Scientist: The binder covers a mostly helical surface of Dps, a DNA-binding ferritin-like protein, where nonpolar patches lie among charged side chains.

The target sequence is MATFVEFISQLHSAKQQSIVWHHQTTCFEVHKTLNNFYDEILGLIDGLVESTSGVYGRPQGYSVQTLKDYVDVQTTYNYFVDLYNYIQTQRAGVYQDTWIQNQIDEVAQLVAETTYLLTLD

The starting design, a 67-residue minibinder, is QRISFANLTIEDLRRVFREIGREFRRRFGDGRARRAASADGDDDADRDWQAILAMVRQVFRELRAAQ

Folding the sequences together gives this model.
């Protein structure tokens, strides 16, 4: 199971990956969908870290994954499918307070919305 | 007995995606197809994307509220 800082690090990685792909894609729908994602995920990360730090202290040991260049919509879609699966399988290892898990529901919803929007032609 | 959002798998999401697609066609049918084909510029495409996002968010809000 992921620790809290590992979980947040994965979200930071997705944020940065989305920014890079937003800049590289030539597809309008992908461009808009990724812009919405990285703007929204930033707010959710901030809310999670700030609220949990007040109770559990400030996390240490952040990391981010190596960024990849944009290939196509299918590769980007598969990335968000994998991110959704990561969130839902790893959230059990994060703080179990109901109000923290509710915030993780908002993260999962954003990723699900993003995944759907990437299926549009 | 009821699927919580925390336990919603990607396979469950694909079923939700089919429901969203049906609702999209119900609301935007031939009109959306004609608009997309016209490609009247960035402002029209952005309005279309915003409308789709709003619908998708509403569906997920309703899914979560049922939990």
């Amino acid at each position: 199971m992921a620790t809290f800082v590992e979980f947040i690090s994965q979200l930071h990685s997705a944020k940065q990956q989305s920014i890079v792909w937003h800049h590289q894609t030539t597809c309008f729908e992908v461009h808009k969908t990724l812009n919405n994602f990285y703007d929204e995920i930033l707010g959710l990360i901030d809310g999670l870290v700030e609220s949990t730090s007040g109770v559990y202290g400030r996390p240490q040991g952040y990391s981010v994954q190596t960024l990849k260049d944009y290939v196509d919509v299918q590769t980007t879609y598969n990335y968000f499918v994998d991110l959704y699966n990561y969130i839902q399988t790893q959230r059990a290892g994060v703080y179990q307070d109901t109000w923290i898990q509710n915030q993780i529901d908002e993260v999962a919803q954003l990723v699900a919305e993003t995944t759907y929007l990437l299926t549009l032609d | 007995q009821r699927i919580s959002f925390a336990n919603l798998t990607i396979e469950d999401l694909r079923r939700v995606f089919r429901e969203i697609g049906r609702e999209f066609r119900r609301r935007f049918g031939d009109g959306r197809a004609r608009r997309a084909a016209s490609a009247d510029g960035d402002d029209d495409a952005d309005r279309d994307w915003q409308a789709i996002l709003a619908m998708v968010r509403q569906v997920f809000r309703e899914l979560r509220a049922a939990q």

Colleague: Every structure and binding change here comes from computation, not observation. Each design is compared with the reference, the best so far. Swapped residues are the binder's, and the partners they touch are the target's.

Scientist: Take tyrosine in place of Leu13, lysine in place of Arg57, glycine in place of Phe60 and glutamate in place of Arg61. Leu13 touches Tyr84 and Ala112, Arg57 pairs with Glu40 and Glu113, Phe60 covers Gln109, Ala112 and Glu113, and Arg61 grazes Gln109. Is this a stronger predicted binder?

Colleague: No, far weaker, with no reliable placement on the target. Glycine may empty the ring's space and loosen the second helix, but the swaps can't be separated.

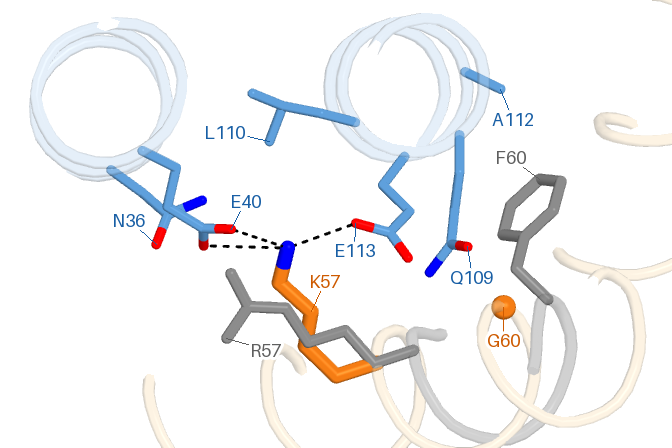
Lysine in place of Arg57 and glycine in place of Phe60 near Glu40, Gln109 and Glu113, with old side chains gray, new ones orange and target residues blue. In every panel, a dashed line is a polar contact in that particular model; only those that persist from model to model count as bonds in the text.

Scientist: Consider aspartate in place of Phe5, glutamine in place of Ile52 and proline in place of Arg64. Phe5 rests on Asp105, Ala108 and Gln109, its backbone bonding to Gln88. Ile52 touches Leu120, and Arg64 meets Asp105, Glu106 and Gln109. Can this out-bind the reference?

Colleague: No, it is predicted to fall short, and its position is uncertain. Aspartate could repel Asp105, and proline could disrupt the helix.

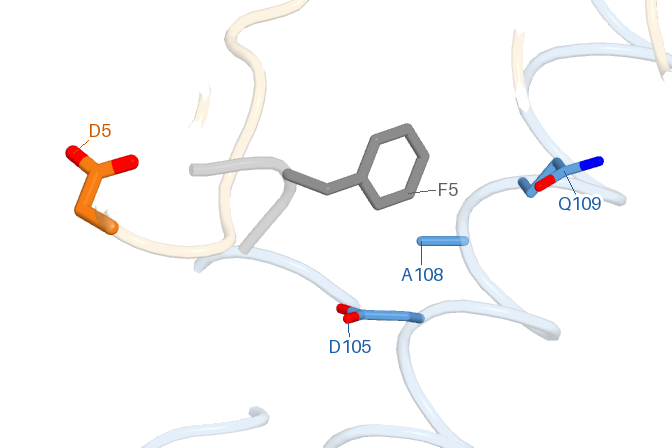
Aspartate in place of Phe5, overlaid on the earlier pose beside Asp105, Ala108 and Gln109.

Scientist: Now phenylalanine in place of Ala45, which touches Phe28, glutamate in place of Asp46, which pairs with Lys32, and lysine in place of Leu53, which brushes Asn36 and Leu117. Bad news for binding?

Colleague: No, good news: predicted binding rises, and this becomes the reference. Phe45 reaches Phe28 and Glu29, Glu46 keeps the salt bridge, and Lys53 hydrogen-bonds to Asn36. Broader packing and a polar partner for Asn36 may both help.

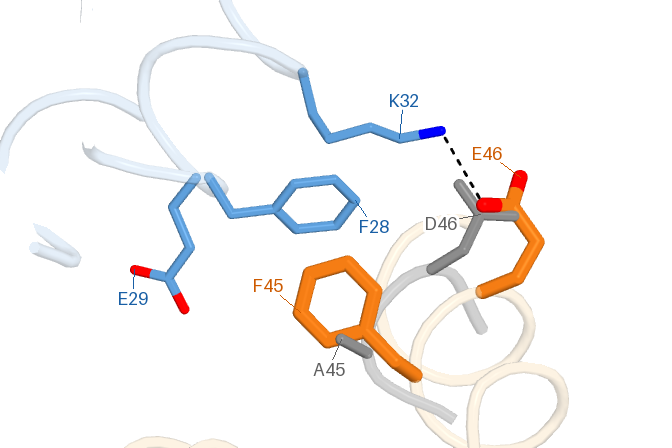
Phenylalanine in place of Ala45 and glutamate in place of Asp46, with Phe28, Glu29 and Lys32.

Scientist: What about valine in place of Ala6, methionine in place of Ile10 and tyrosine in place of Arg61? Ala6 touches Arg91, Ile10 touches Val81 and Asn85, and Arg61 skims Gln109. A stronger binder?

Colleague: No, weaker in the model. Tyr61 bonds to Glu106 and Met10 trades Asn85 for Tyr84, but Val6 loses Arg91 and binder Leu8 loses its bond to Gln88. The opening loop may sit less well.

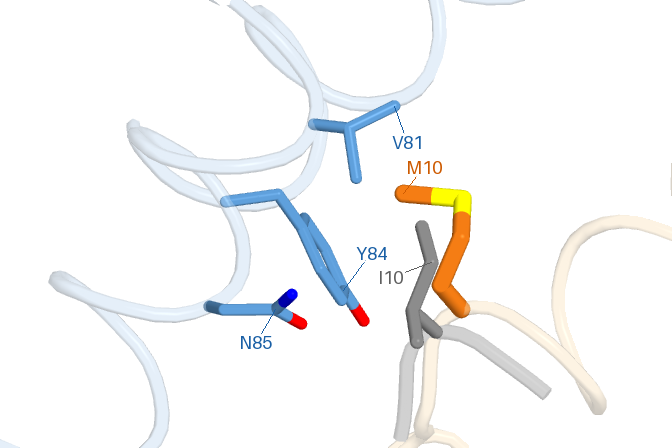
Methionine in place of Ile10, with Val81, Tyr84 and Asn85.

Scientist: Take aspartate in place of Leu8, isoleucine in place of Leu13, arginine in place of Glu46 and leucine in place of Phe60. Leu8's backbone bonds to Tyr84 and Gln88, Leu13 and Phe60 flank Ala112, and Glu46 pairs with Lys32. Can this beat the reference?

Colleague: No, predicted binding falls far short, without a dependable pose. Arginine facing Lys32 is one suspect, and the loss of Phe60's ring another.

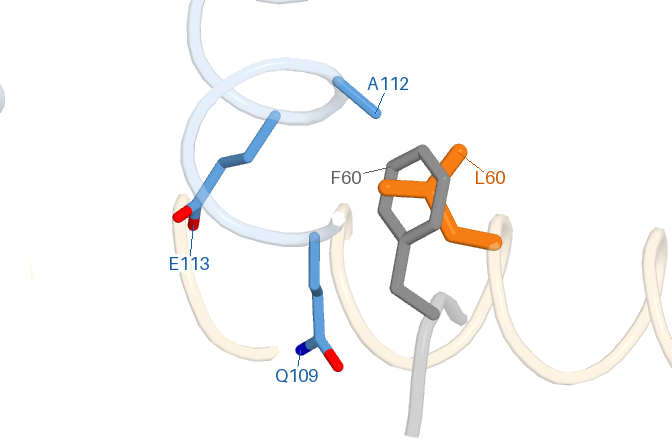
Leucine in place of Phe60, with Gln109, Ala112 and Glu113.

Scientist: Suppose lysine in place of Phe5, valine in place of Ile10 and leucine in place of Phe60. The originals touch Ala108, Val81 and Ala112 respectively, among others. Does binding suffer?

Colleague: Yes, severely in the prediction, and no clear pose emerges. Each swap reduces nonpolar bulk, so the damage may be shared.

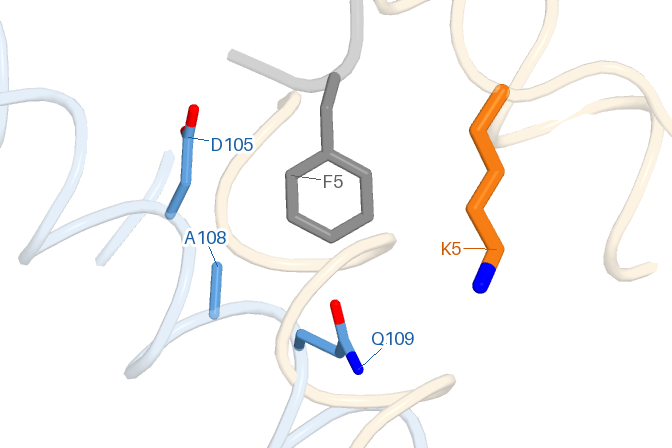
Lysine in place of Phe5, overlaid on the earlier pose beside Asp105, Ala108 and Gln109.

Scientist: And just glutamate in place of Leu8, whose backbone bonds to Tyr84 and Gln88? Is that stronger?

Colleague: No, the model makes it far weaker and cannot place it reliably. Glutamate has the same backbone, so those bonds alone don't explain it. Perhaps a nonpolar side chain holds the loop in shape.

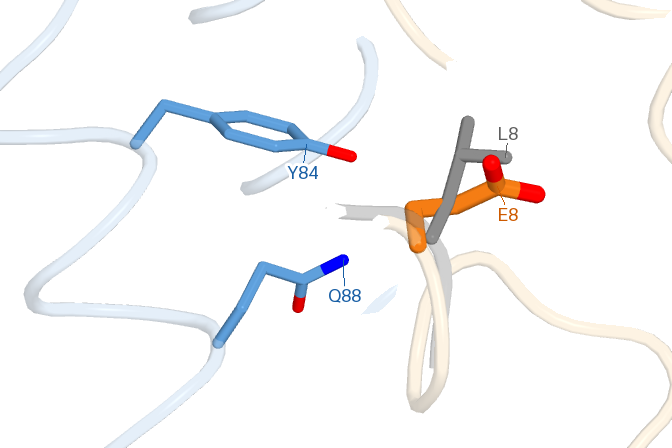
Glutamate in place of Leu8, with Tyr84 and Gln88.

Scientist: Then tryptophan in place of Phe5, proline in place of Lys53 and isoleucine in place of Arg61. Phe5 lies against Asp105, Ala108 and Gln109, Lys53 bonds to Asn36, and Arg61 hardly reaches Gln109. Can this out-bind the reference?

Colleague: No, it is predicted to fall far short, with no trustworthy pose. A mid-helix proline is a likely culprit, though tryptophan could also be too bulky.

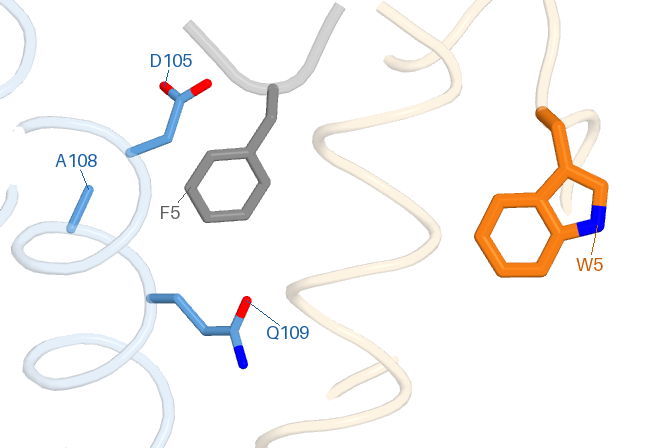
Tryptophan in place of Phe5, overlaid on the earlier pose beside Asp105, Ala108 and Gln109.

Scientist: Is isoleucine in place of Arg57 bad news? That arginine forms salt bridges with Glu40 and Glu113.

Colleague: No, it's neutral for predicted binding, so the reference stays. Ile57 only grazes Gln109 and Glu113, while binder Phe17 gains contacts with Ala112 and Tyr116. Those may compensate, or exposed salt bridges may add little.

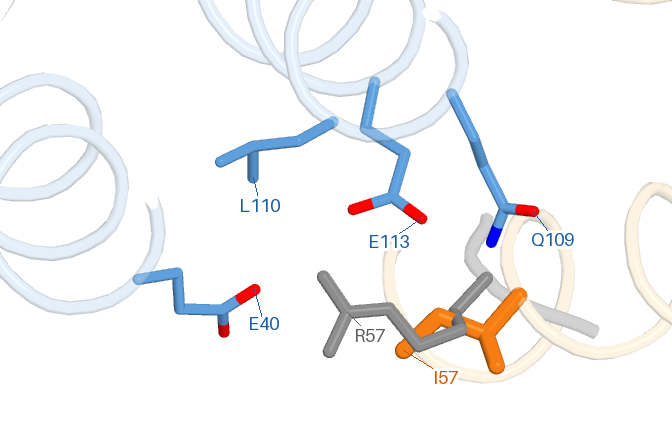
Isoleucine in place of Arg57, with Glu40, Gln109 and Glu113.

Scientist: Consider valine in place of Leu8, glycine in place of Phe17 and asparagine in place of Arg64. Leu8's backbone holds Tyr84 and Gln88, Phe17 lies on Thr115 and Tyr116, and Arg64 bonds to Glu106 and Gln109. Stronger?

Colleague: No, far weaker by prediction, with no settled placement. Glycine probably leaves a gap, and asparagine lacks arginine's reach and charge.

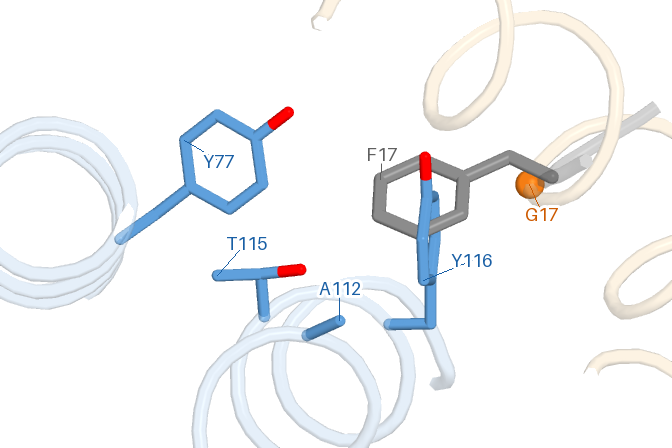
Glycine in place of Phe17, with Thr115 and Tyr116.

Scientist: Now methionine in place of Phe17, glutamine in place of Gly21 and leucine in place of Phe45. Phe17 touches Thr115 and Tyr116, Gly21 brushes Tyr116, and Phe45 covers Phe28 and Glu29. Can this outdo the reference?

Colleague: No, modelled binding falls far short. Met17 keeps its partners and Gln21 bonds to Tyr116, while Leu45 loses Glu29. That hardly explains so large a drop, though flat rings may fit better here.

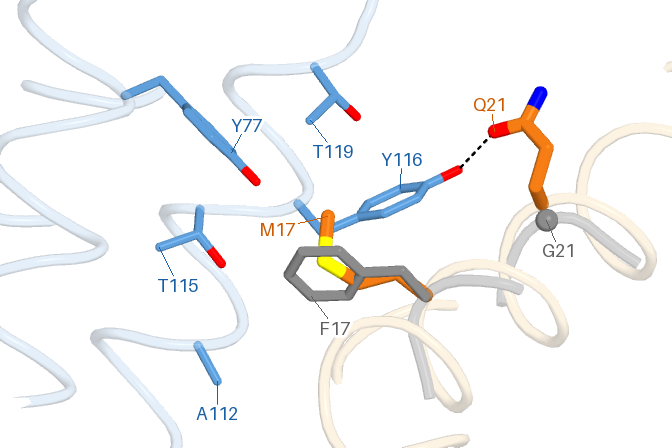
Methionine in place of Phe17 and glutamine in place of Gly21, with Thr115 and Tyr116.

Scientist: Trp49 rests on Lys32, Thr33 and Leu117. Does tyrosine in place of Trp49 hurt?

Colleague: No, predicted binding rises, making this the reference. Tyr49 keeps those partners. Elsewhere, binder Arg14 gains a bond to Tyr77 and Gly21 to Tyr116, while other contacts lapse. The smaller ring may let the binder settle differently.

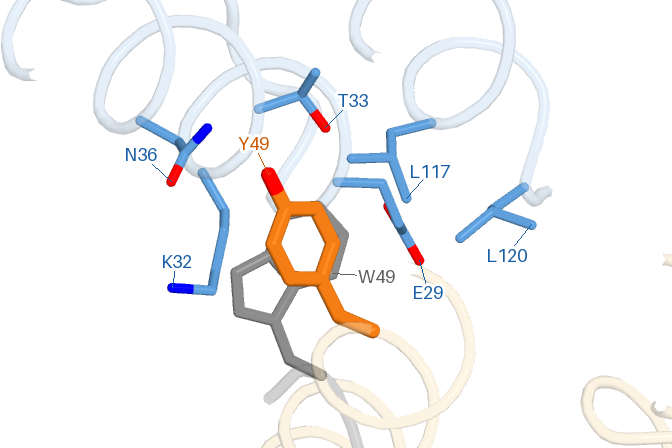
Tyrosine in place of Trp49, with Lys32, Thr33 and Leu117.

Scientist: Take leucine in place of Ile20, aspartate in place of Glu46, tryptophan in place of Tyr49 and leucine in place of Lys53. Ile20 skims Tyr116, Glu46 and Tyr49 meet Lys32, and Lys53 now bonds to Asn36 and Glu40. A stronger binder?

Colleague: No, far weaker in the model. Leu20 touches Tyr116, and Asp46 and Trp49 keep their partners, but Leu53 cannot make lysine's polar bonds. Undoing the tyrosine swap probably contributes too.

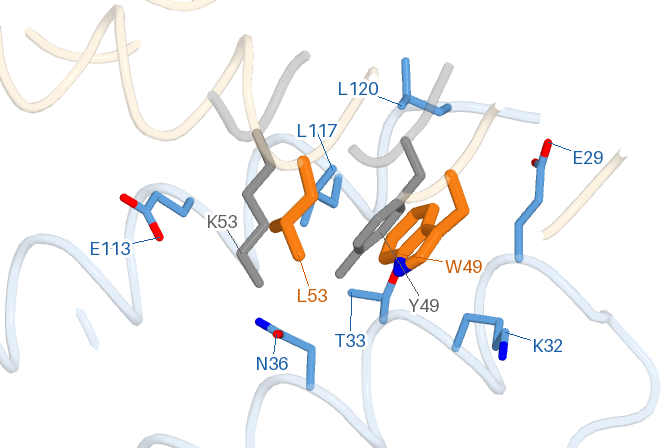
Tryptophan in place of Tyr49 and leucine in place of Lys53, with Lys32, Thr33, Asn36 and Leu117.

Scientist: What about asparagine in place of Phe5, proline in place of Ala6, valine in place of Leu13 and glutamate in place of Arg57? Phe5 touches Asp105 and Gln109, Ala6 touches Arg91, Leu13 touches Tyr84 and Ala112, and Arg57 pairs with Glu40 and Glu113. Can this out-bind the reference?

Colleague: No, it is predicted to fall far short. Val13 keeps its partners, but Asn5 and Pro6 scarcely reach the target, and Glu57 sits close to Glu113. Lost loop packing and charge repulsion are both plausible causes.

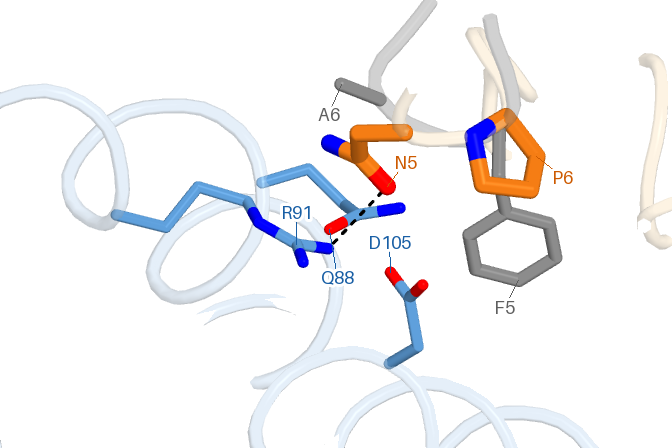
Asparagine in place of Phe5 and proline in place of Ala6 near Gln88, Arg91 and Asp105, with the old binder overlaid on the new pose.

Scientist: Now methionine in place of Leu8, asparagine in place of Gly21, leucine in place of Ala33 and proline in place of Ala39. The backbones of Leu8 and Gly21 bond to Tyr84 and Tyr116 respectively, and neither alanine has a lasting partner. Bad news?

Colleague: No, good news: predicted binding rises, and all these swaps enter the reference. Met8 keeps its backbone bond, Asn21 bonds to and leans against Tyr116, binder Leu33 reaches Leu120, and Pro39 stays clear. The extra packing may help, though no swap is isolated.

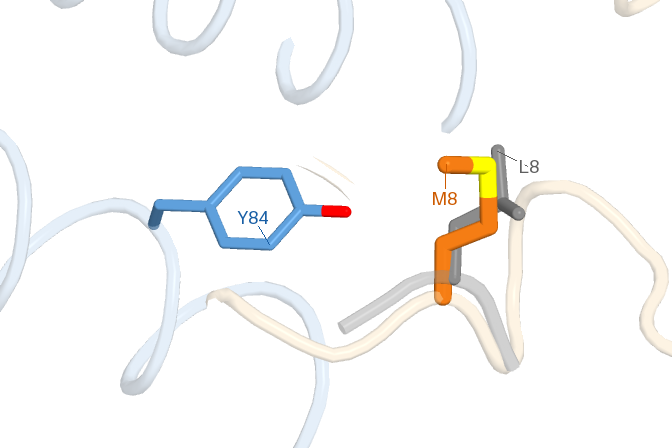
Methionine in place of Leu8, with Tyr84.

Scientist: Is the design stronger with glutamate in place of Arg35, which just brushes Glu29 and Asp121?

Colleague: No, equivalent in the prediction, so it isn't kept. Glu35 only skims Glu29, probably too loosely for charge to matter.

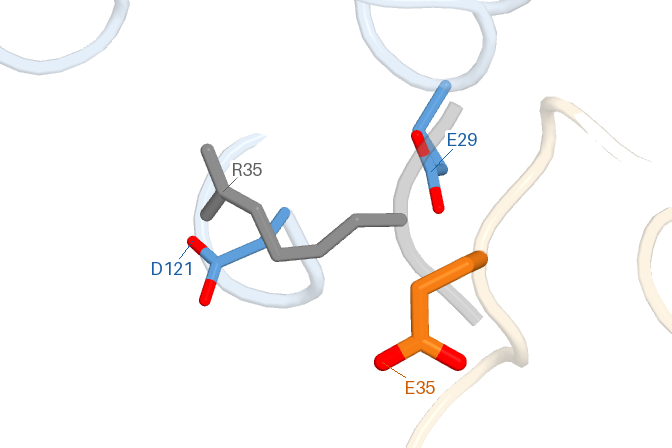
Glutamate in place of Arg35, with Glu29 and Asp121.

Scientist: Val56 sits against Glu113 and Tyr116. Can threonine in place of Val56 beat the reference?

Colleague: No, predicted binding falls far short. Thr56 keeps both partners, though binder Arg64 loses its salt bridge to Glu106. Threonine is about valine's size, so the likely cost is burying a hydroxyl where a methyl was.

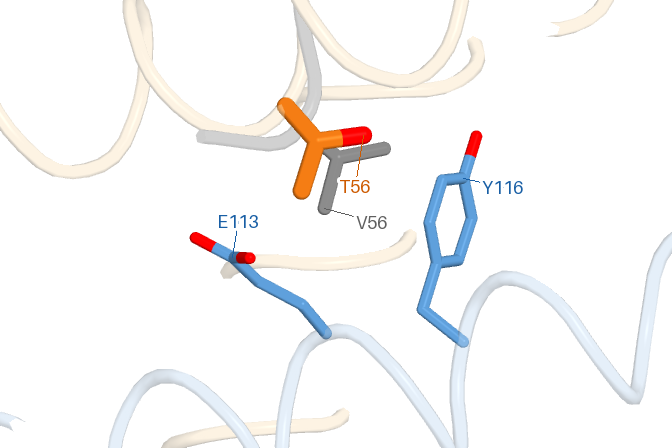
Threonine in place of Val56, with Glu113 and Tyr116.

Scientist: Does binding suffer with arginine in place of Gln58, which has no steady partner?

Colleague: No, the predicted effect is neutral, and the reference stays. Arg58 finds no partner either, presumably because it faces solvent.

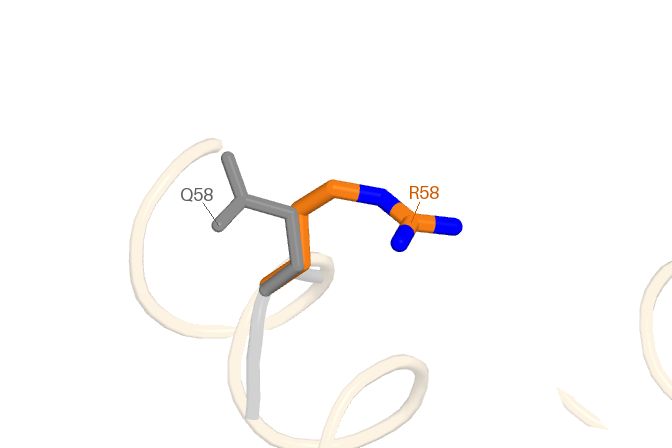
Arginine in place of Gln58, with no target residue close enough to draw.

Scientist: Take lysine in place of Arg35, tyrosine in place of Ala36, threonine in place of Lys53 and serine in place of Phe60. Arg35 grazes Glu29 and Asp121, binder Ala36 is free, Lys53 meets Asn36, Glu40 and Leu117, and Phe60 covers Gln109, Ala112 and Glu113. Stronger?

Colleague: No, far weaker by prediction, with no reliable pose. Shortening Lys53 and Phe60 probably matters more than the loop swaps.

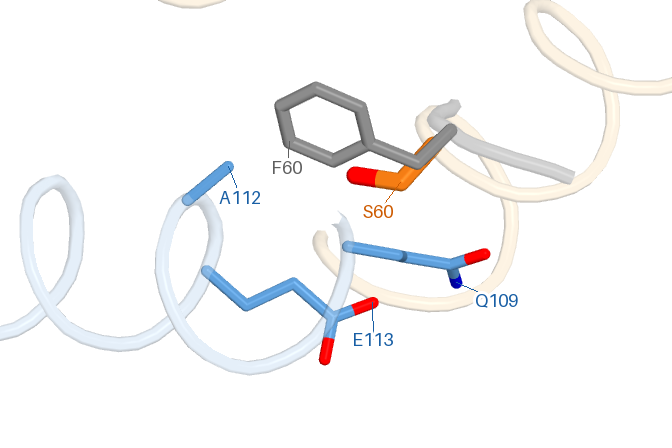
Serine in place of Phe60, with Gln109, Ala112 and Glu113.

Scientist: Which design is best overall?

Colleague: The one carrying Met8, Asn21, Leu33, Pro39, Phe45, Glu46, Tyr49 and Lys53. It is predicted to bind far better than the start, with a confidently modelled interface.

Its sequence is QRISFANMTIEDLRRVFREINREFRRRFGDGRLRRAASPDGDDDFERDYQAIKAMVRQVFRELRAAQ

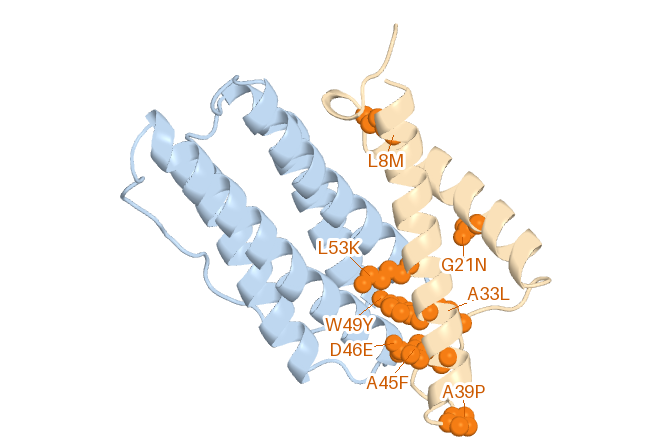
The final complex, with the target pale blue, the binder pale orange and side chains that differ from the start as orange spheres.

Scientist: So what does this target want from a binder?

Colleague: The predictions favor nonpolar coverage of the target helix bearing Ala108, Ala112 and Tyr116, supplied by binder Phe5, Leu13, Phe17, Val56 and Phe60. They also favor leucine or methionine at binder position 8, and tyrosine over tryptophan at 49. Around that core, binder Phe45 covers Phe28, Leu33 meets Leu120, Asn21 bonds to Tyr116, Glu46 pairs with Lys32, and Lys53 and Arg64 pair with Glu40 and Glu106. Binder positions 35 and 58 look tolerant, and 57 accepts isoleucine.

The clearest things to avoid are glutamate at 8 and threonine at 56. Losing the phenylalanine rings, putting proline in a helix and facing like charges also look unfavorable, though that evidence comes only from combined swaps.